Nanobody mutations at the β-strand surface of a bacterial DUF2442 protein

The surface covered by the binder, a nanobody of 114 residues, is formed by β-strands of a bacterial DUF2442 domain-containing protein. It mixes polar and charged side chains with aliphatic ones.

Target sequence: MRTHKVLNITNTKLLDGYRIALSFDDGHQQIVDFTPFLSSSHHPCVRAYLDPSLFAQFDLRHGELVWGDFDLCFPIMDLYNNTLLHDGERLAVA

Starting nanobody: QVQLVESGGGLVQAGGSLRLSCAASGSISRILVMGWYRQAPGKQRELVAAIIGEDITVYADSVKGRFTLSRDNAKNTVYLQMNSLKPEDTAVYYCNVFAEGDYWGQGTQVTVSS

This is the structural model for those sequences.
Amino acid sequence: MRTHKVLNITNTKLLDGYRIALSFDDGHQQIVDFTPFLSSSHHPCVRAYLDPSLFAQFDLRHGELVWGDFDLCFPIMDLYNNTLLHDGERLAVA
Amino acid sequence: QVQLVESGGGLVQAGGSLRLSCAASGSISRILVMGWYRQAPGKQRELVAAIIGEDITVYADSVKGRFTLSRDNAKNTVYLQMNSLKPEDTAVYYCNVFAEGDYWGQGTQVTVSS
Repeated sequence: MRTHKVLNITNTKLLDGYRIALSFDDGHQQIVDFTPFLSSSHHPCVRAYLDPSLFAQFDLRHGELVWGDFDLCFPIMDLYNNTLLHDGERLAVA
Repeated sequence: QVQLVESGGGLVQAGGSLRLSCAASGSISRILVMGWYRQAPGKQRELVAAIIGEDITVYADSVKGRFTLSRDNAKNTVYLQMNSLKPEDTAVYYCNVFAEGDYWGQGTQVTVSS
């Protein structure tokens, strides 16, 4: 049996620093700390979000977590599973 | 309409303990965050402790090992047990419940004297 379901983020709350609590339309709840992703990036446009005031200006659009006009966003499953740095090099993950 | 009723604040000597409670009145569904923030004079409001969903609990580094957050789901009440209090814990403590809306208590003063 194959299930095709589009996941949506239904609510977001900035907790502190770079940590956001998320809820999904299937009832799943998650906390994501963006610090490792932001601090390990070498791209100035990504590192700009280490400014707390800029980071706080995220939005929830059509079930997706976004900053700017989609200038920074993440695949929904990376948020769902809290796996923003799933390339092994940055996390030393196999 | 949801109201948060905070209690348990006050004056205590350094090394002492206080227990804060926050009861939600009214109808709340789909709670994502229940917890406590604090704000000392001249400082920004900071997270102290929160429960995310059913069982994810986070604490500020400055309170880990001294403060314990717990919840009574039957009463929609969250508790903050504050042990080994220090003068730097002096602040107004705000209950926060985030669900279909973002609800905040009026704040309760905690003062820790040396």

Residues are numbered sequentially along each chain, not by an antibody convention. At the start, CDR3 met target N11, T12 and K13, CDR1 lay against the target's K13, L15, A21 to S23 and Q29, and CDR2 and the framework also made contact around target L15. All structures and outcomes were computed, so the verdicts reflect predicted interface scores and not measured affinities. Every mutation was made in the nanobody, and each variant was compared with the parent sequence, the best design up to that point.

1. V58A+Y59D+F98H altered two loops. In CDR2, V58 grazed target R19 and I31, and Y59 grazed R19; in CDR3, F98 packed against target N11, T12 and K13. The combination was predicted to be advantageous and became the parent sequence. H98 kept the K13 packing while hydrogen bonding to N11 and the T12 backbone. The backbone of D59 bonded to R19, that of binder G53 bonded to target Q29, and A58 made only light contact. Histidine plausibly suited this polar patch by adding bonding groups to a flat ring, although the gain could not be assigned to one mutation.

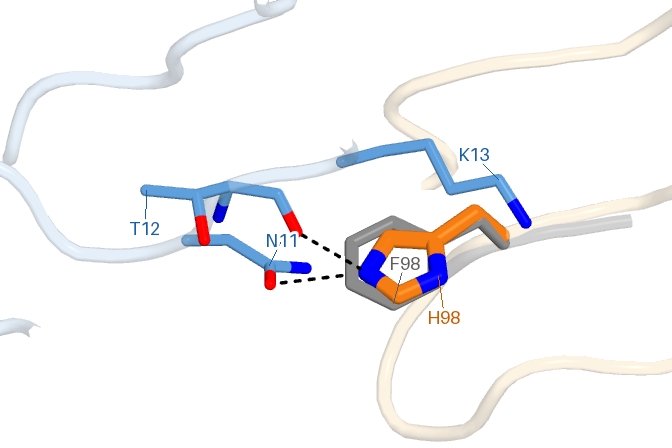
F98H beside target N11, T12 and K13, with the old side chain in gray, the new one in orange and target residues in blue. Throughout, dashed lines are the polar contacts of just the one model drawn; the text follows the consensus of the predictions, so the two can differ.

2. L32M replaced a CDR1 leucine that packed against target N11, T12, A21, L22, S23 and Q29. Predicted affinity was essentially unchanged, and the parent sequence was kept. Methionine preserved these contacts except the one with Q29, and binder I31 lost its backbone bond to that residue. A flexible hydrophobic chain of similar size apparently filled the site adequately.

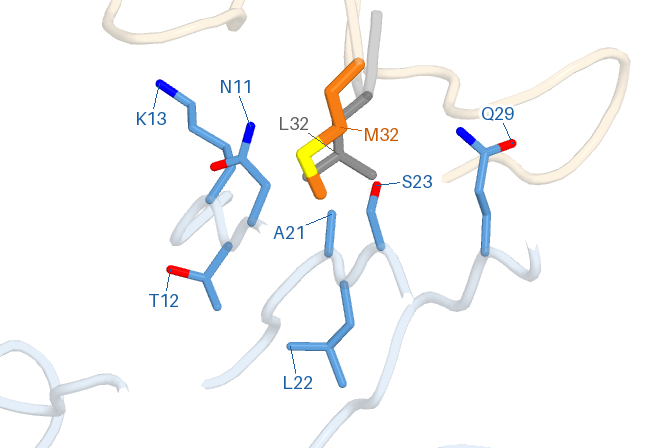
L32M among target N11, T12, A21, L22, S23 and Q29.

3. D102F exchanged the CDR3 aspartate that formed a salt bridge with target K13. The mutation was predicted to be severely damaging and was discarded. No reliable binding pose emerged, so new contacts could not be assessed. Phenylalanine cannot balance the charge of a lysine, which probably contributed to the loss.

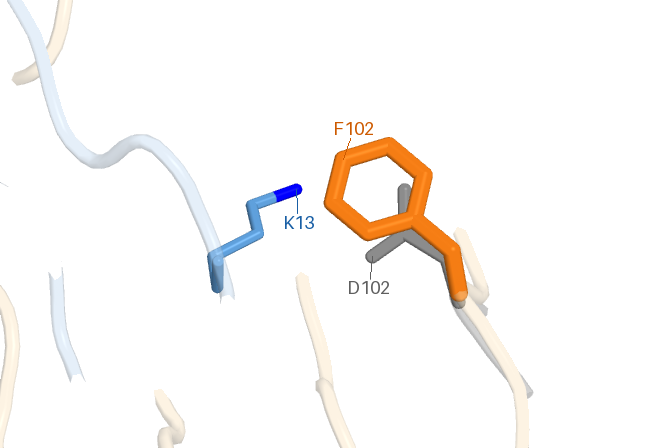
D102F near target K13, with the variant laid onto the earlier design's pose.

4. I56N changed a CDR2 residue that packed against target I31. It was predicted to strengthen binding and was carried forward in the new parent sequence. Asparagine retained that packing and added a hydrogen bond to target Q30, while binder I52 gained contact with Q30 and framework L47 with target L15. The amide probably used a polar partner that isoleucine had no means of engaging.

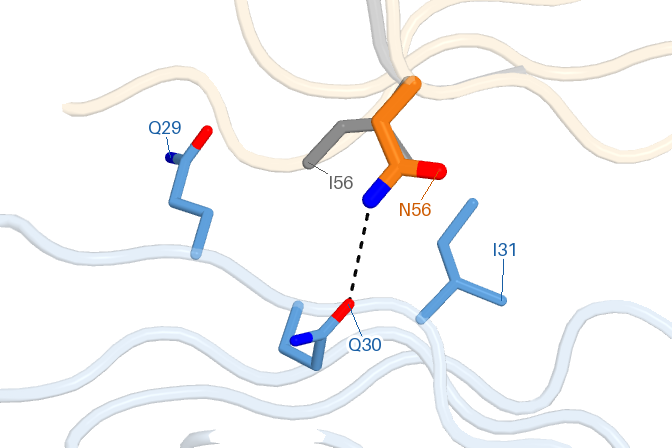
I56N beside target Q29, Q30 and I31.

5. V33W enlarged a CDR1 side chain that rested on target K13 and L15. A large predicted loss followed, and valine was retained. Tryptophan touched K13 and A21 but no longer L15. Its neighbour L32 lost packing on target T12 and A21, and the bonds to target Q29 were rearranged. The indole was probably too bulky to fit without disturbing the loop.

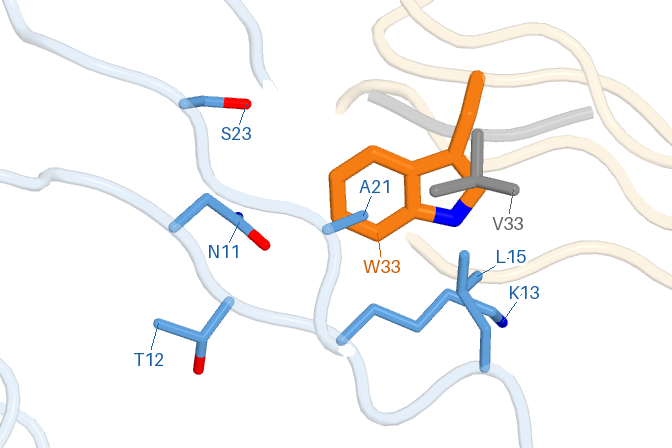
V33W near target K13, L15 and A21.

6. I31E+L32H+D59E involved binder I31, whose backbone bonded to target Q29, the broadly packed L32, and D59, whose backbone bonded to target R19. The variant was far inferior by the score and was set aside. E59 kept its bond, but the E31 backbone bonded to target S23 instead, and H32 had no stable contact. Binder V33 and Y37 both lost their interactions with target L15. Two polar substitutions may have unseated CDR1, though their effects were not separated.

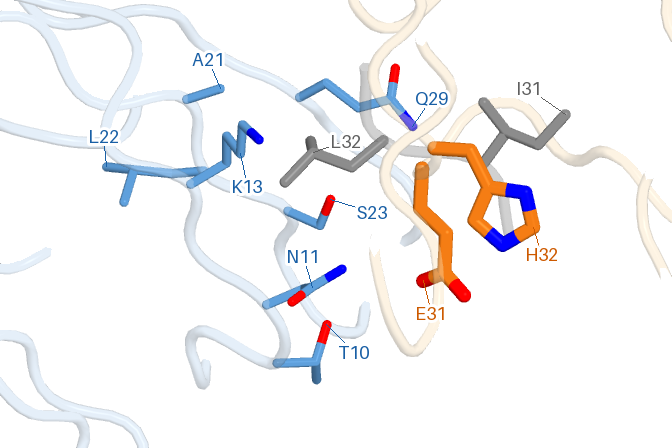
I31E and L32H near target N11, A21, L22, S23 and Q29.

7. A99I introduced a larger side chain at a CDR3 position whose backbone bonded to target N11. It was predicted to be tolerated, without a gain, so alanine remained. I99 made the same bond and nothing more, suggesting that this position contributed mainly through its main chain.

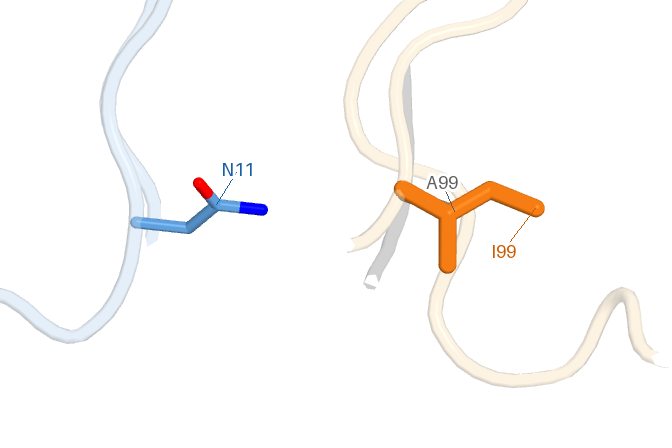
A99I beside target N11.

8. I52T+D59Q+A99W combined a mutation at CDR2 I52, which packed against target Q29, Q30 and I31, with two at positions whose backbones bonded to target R19 and N11. The score was about level with that of the parent sequence, which stayed in place. Both backbone bonds survived, while the smaller T52 gave up Q30. Binder R30 bonded to the backbone of target G27 and binder E54 to target H28, perhaps offsetting this and the packing lost by binder V33 and L47.

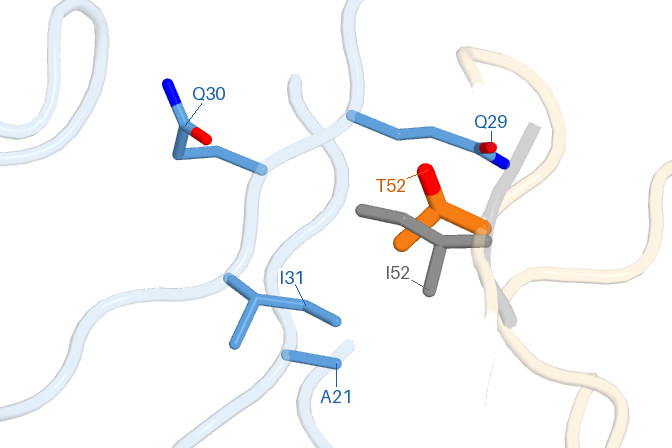
I52T near target A21, Q29, Q30 and I31.

9. A50S+N56Y+A58R was confined to CDR2. A50 had brushed target L15, N56 had bonded to target Q30 and packed on target I31, and A58 had rested against target R19. Predicted affinity was much lower, and the variant was dropped. The complex could not be modelled with confidence. Placing arginine next to R19 and replacing the amide at 56 with a bulky ring were both plausible causes, but neither was tested alone.

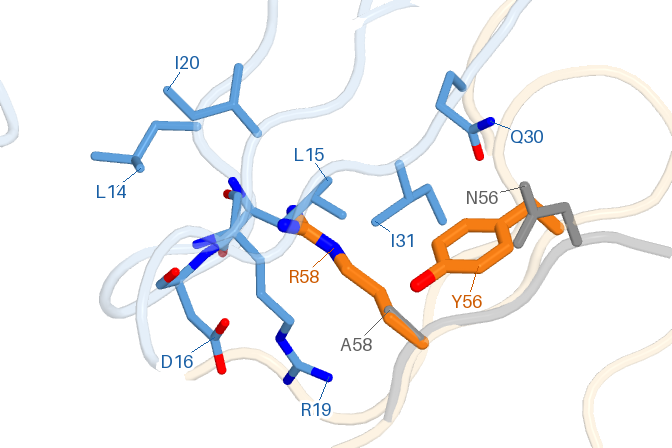
N56Y and A58R near target R19, Q30 and I31, with the variant laid onto the earlier design's pose.

10. E54N neutralized a CDR2 residue with no persistent target contact in the parent sequence. The mutation was predicted to be neutral and was not adopted. N54 also stayed clear of the target, consistent with a position peripheral to this interface.

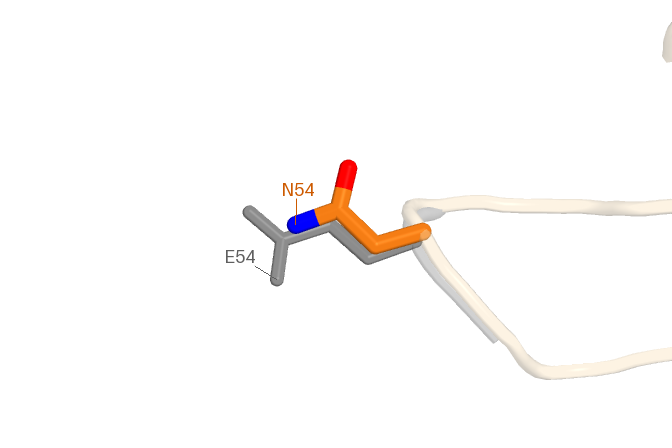
E54N, with no target residue close enough to be drawn.

11. D102G removed the side chain that paired with target K13. This was predicted to weaken binding greatly, and aspartate was kept. Glycine made no lasting contact, and binder L47 and I52 also lost packing, on target L15 and on Q29 and Q30 respectively. Since a very small residue fared badly just as a large one had, the missing carboxylate was a likelier explanation than crowding.

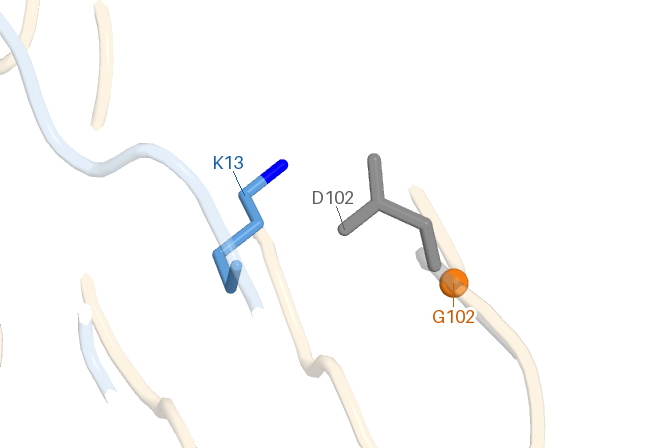
D102G near target K13.

12. D59Y+H98F+A99I restored two starting residues and repeated the mutation of variant 7. D59 and A99 had bonded through their backbones to target R19 and N11, while H98 had bonded to target N11 and T12 and packed on K13. The variant was inferior by the score and was not kept. Both backbone bonds persisted, but F98 only packed against T12 and K13. As A99I alone had been tolerated, the missing histidine bonds were the most evident explanation, although Y59 may have contributed.

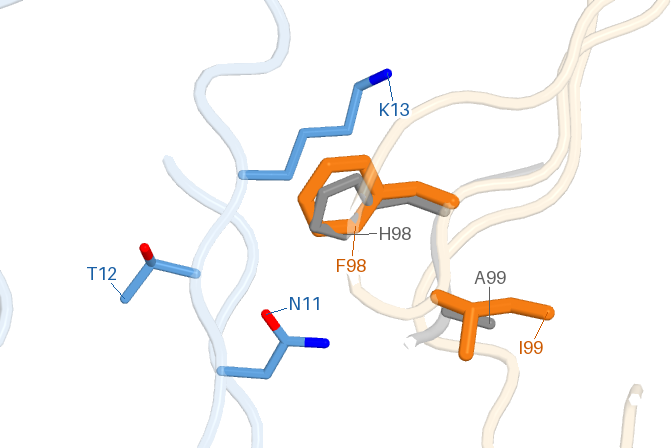
H98F and A99I beside target N11, T12 and K13.

13. L32H+D59S+H98S replaced the leucine spanning target N11 to Q29, the aspartate whose backbone bonded to target R19, and the histidine engaging target N11, T12 and K13. The result was a predicted loss, leaving the parent sequence unchanged. Here H32 stayed on the target and bonded to S23 and the A21 backbone, and S59 kept the R19 bond. S98 retained only K13 packing, and binder I31 lost its bond to target Q29. The new bonds at 32 apparently did not compensate for what was given up.

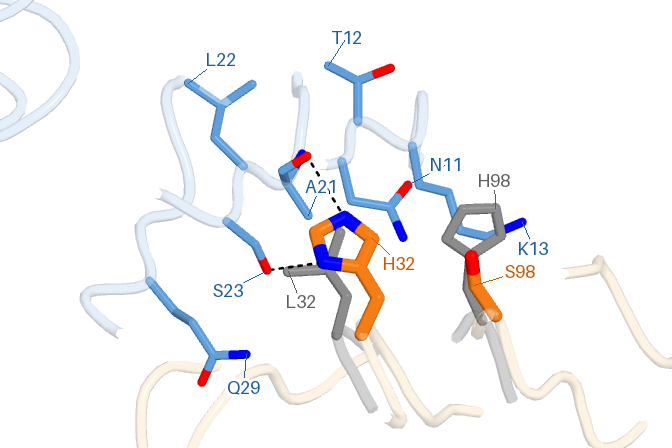
L32H and H98S among target N11, T12, K13, A21, S23 and Q29.

14. D102Y put tyrosine in place of the salt-bridge partner of target K13. Predicted affinity fell sharply, and the mutation was rejected. As with phenylalanine, no dependable pose was obtained. A hydroxyl group seemingly could not stand in for the short, charged aspartate.

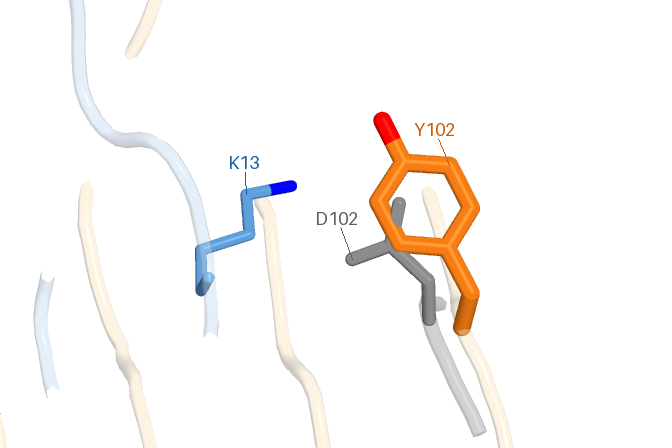
D102Y near target K13, with the variant laid onto the earlier design's pose.

15. H98D changed only the histidine that bonded to target N11 and the T12 backbone and packed on K13. It was predicted to be damaging, so histidine stayed. D98 kept the N11 bond and K13 packing but not the T12 bond, and the backbone of binder A99 lost its bond to N11. No salt bridge formed with the lysine. Together with the phenylalanine and serine variants, this suggested that the reach and bonding geometry of histidine mattered more than polarity alone.

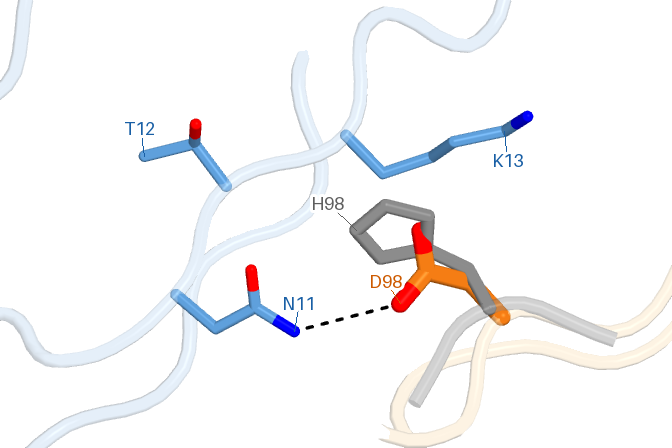
H98D beside target N11, T12 and K13.

16. L32S+N96I+A99Q affected the extensively packed L32, CDR3 N96, which hydrogen bonded to target K13, and A99, whose backbone bonded to target N11. The set was predicted to be strongly damaging and was abandoned. The pose shifted: S32 and I96 made no steady contact, and Q99 merely skimmed K13. Shrinking the hydrophobic side chain at 32 while removing a polar partner of the lysine probably loosened both loops, but the individual costs were unresolved.

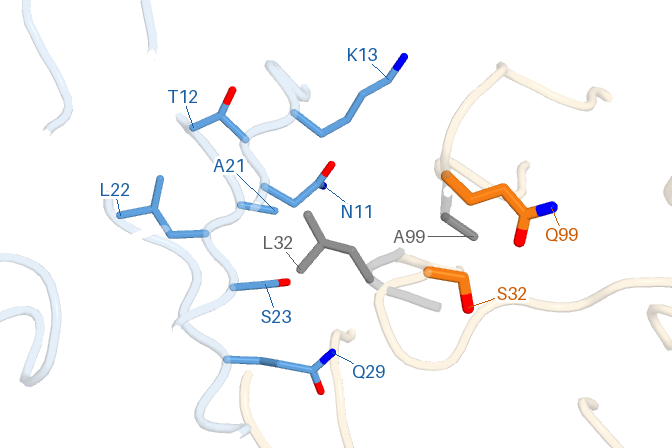
L32S and A99Q near target N11, K13, A21, S23 and Q29.

17. L32I+T57P+A99M substituted the same leucine, CDR2 T57, which lightly touched target I31, and A99, with its backbone bond to target N11. A large loss was predicted, and the parent sequence again stood. P57 and M99 reproduced the earlier contacts, but I32 packed only against N11, and binder I31 lost its bond to target Q29. Branching close to the backbone may have kept isoleucine from lying as leucine did, although a conformational cost of proline could not be excluded.

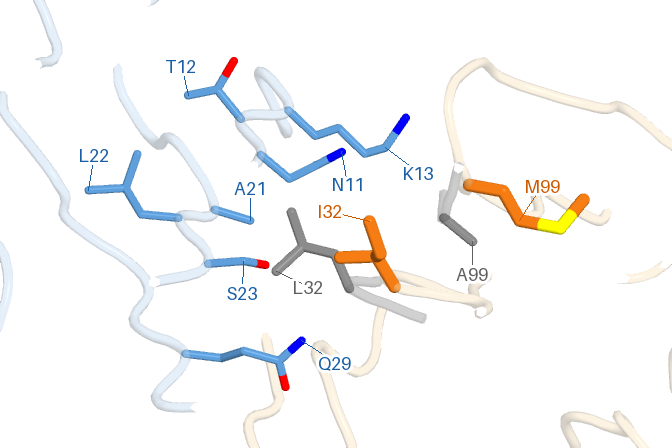
L32I and A99M near target N11, T12, A21, S23 and Q29.

The best design overall was variant 4, which carried I56N+V58A+Y59D+F98H. It was superior to the starting nanobody by the score, and its interface was predicted with confidence.

Final nanobody: QVQLVESGGGLVQAGGSLRLSCAASGSISRILVMGWYRQAPGKQRELVAAIIGEDNTADADSVKGRFTLSRDNAKNTVYLQMNSLKPEDTAVYYCNVHAEGDYWGQGTQVTVSS

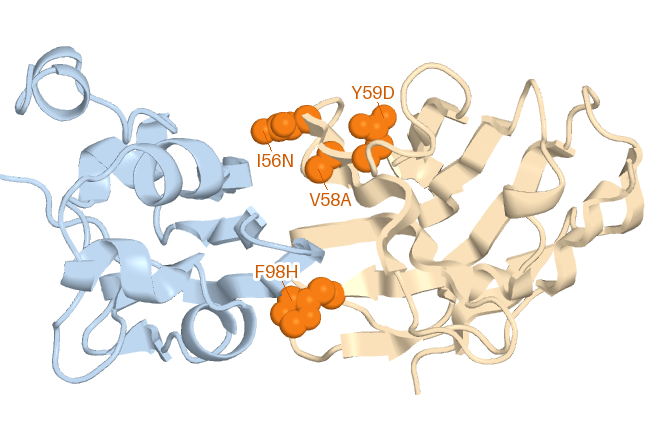
The whole final complex, with the target in pale blue, the binder in pale orange and the side chains that differ from the start as orange spheres.

The predictions favored a binder that surrounded target K13 with suitable partners: above all aspartate at 102, alongside asparagine at 96 and histidine at 98, which also bonded to target N11 and T12. In CDR1 they favored leucine or methionine at 32, lying across the strands, and a compact valine at 33 against target K13 and L15. In CDR2, asparagine at 56 was preferred to isoleucine beside target Q30 and I31. Framework Y37 and L47 supported the interface at target L15 and D16. Positions 59 and 99 bonded through their backbones and appeared permissive, as did the peripheral position 54.

The single mutations to avoid, on these predictions, were uncharged replacements at 102, tryptophan at 33 and aspartate at 98. Polar or β-branched residues at 32, and large residues at 56 and 58, were also associated with predicted losses, though only in combination with other mutations.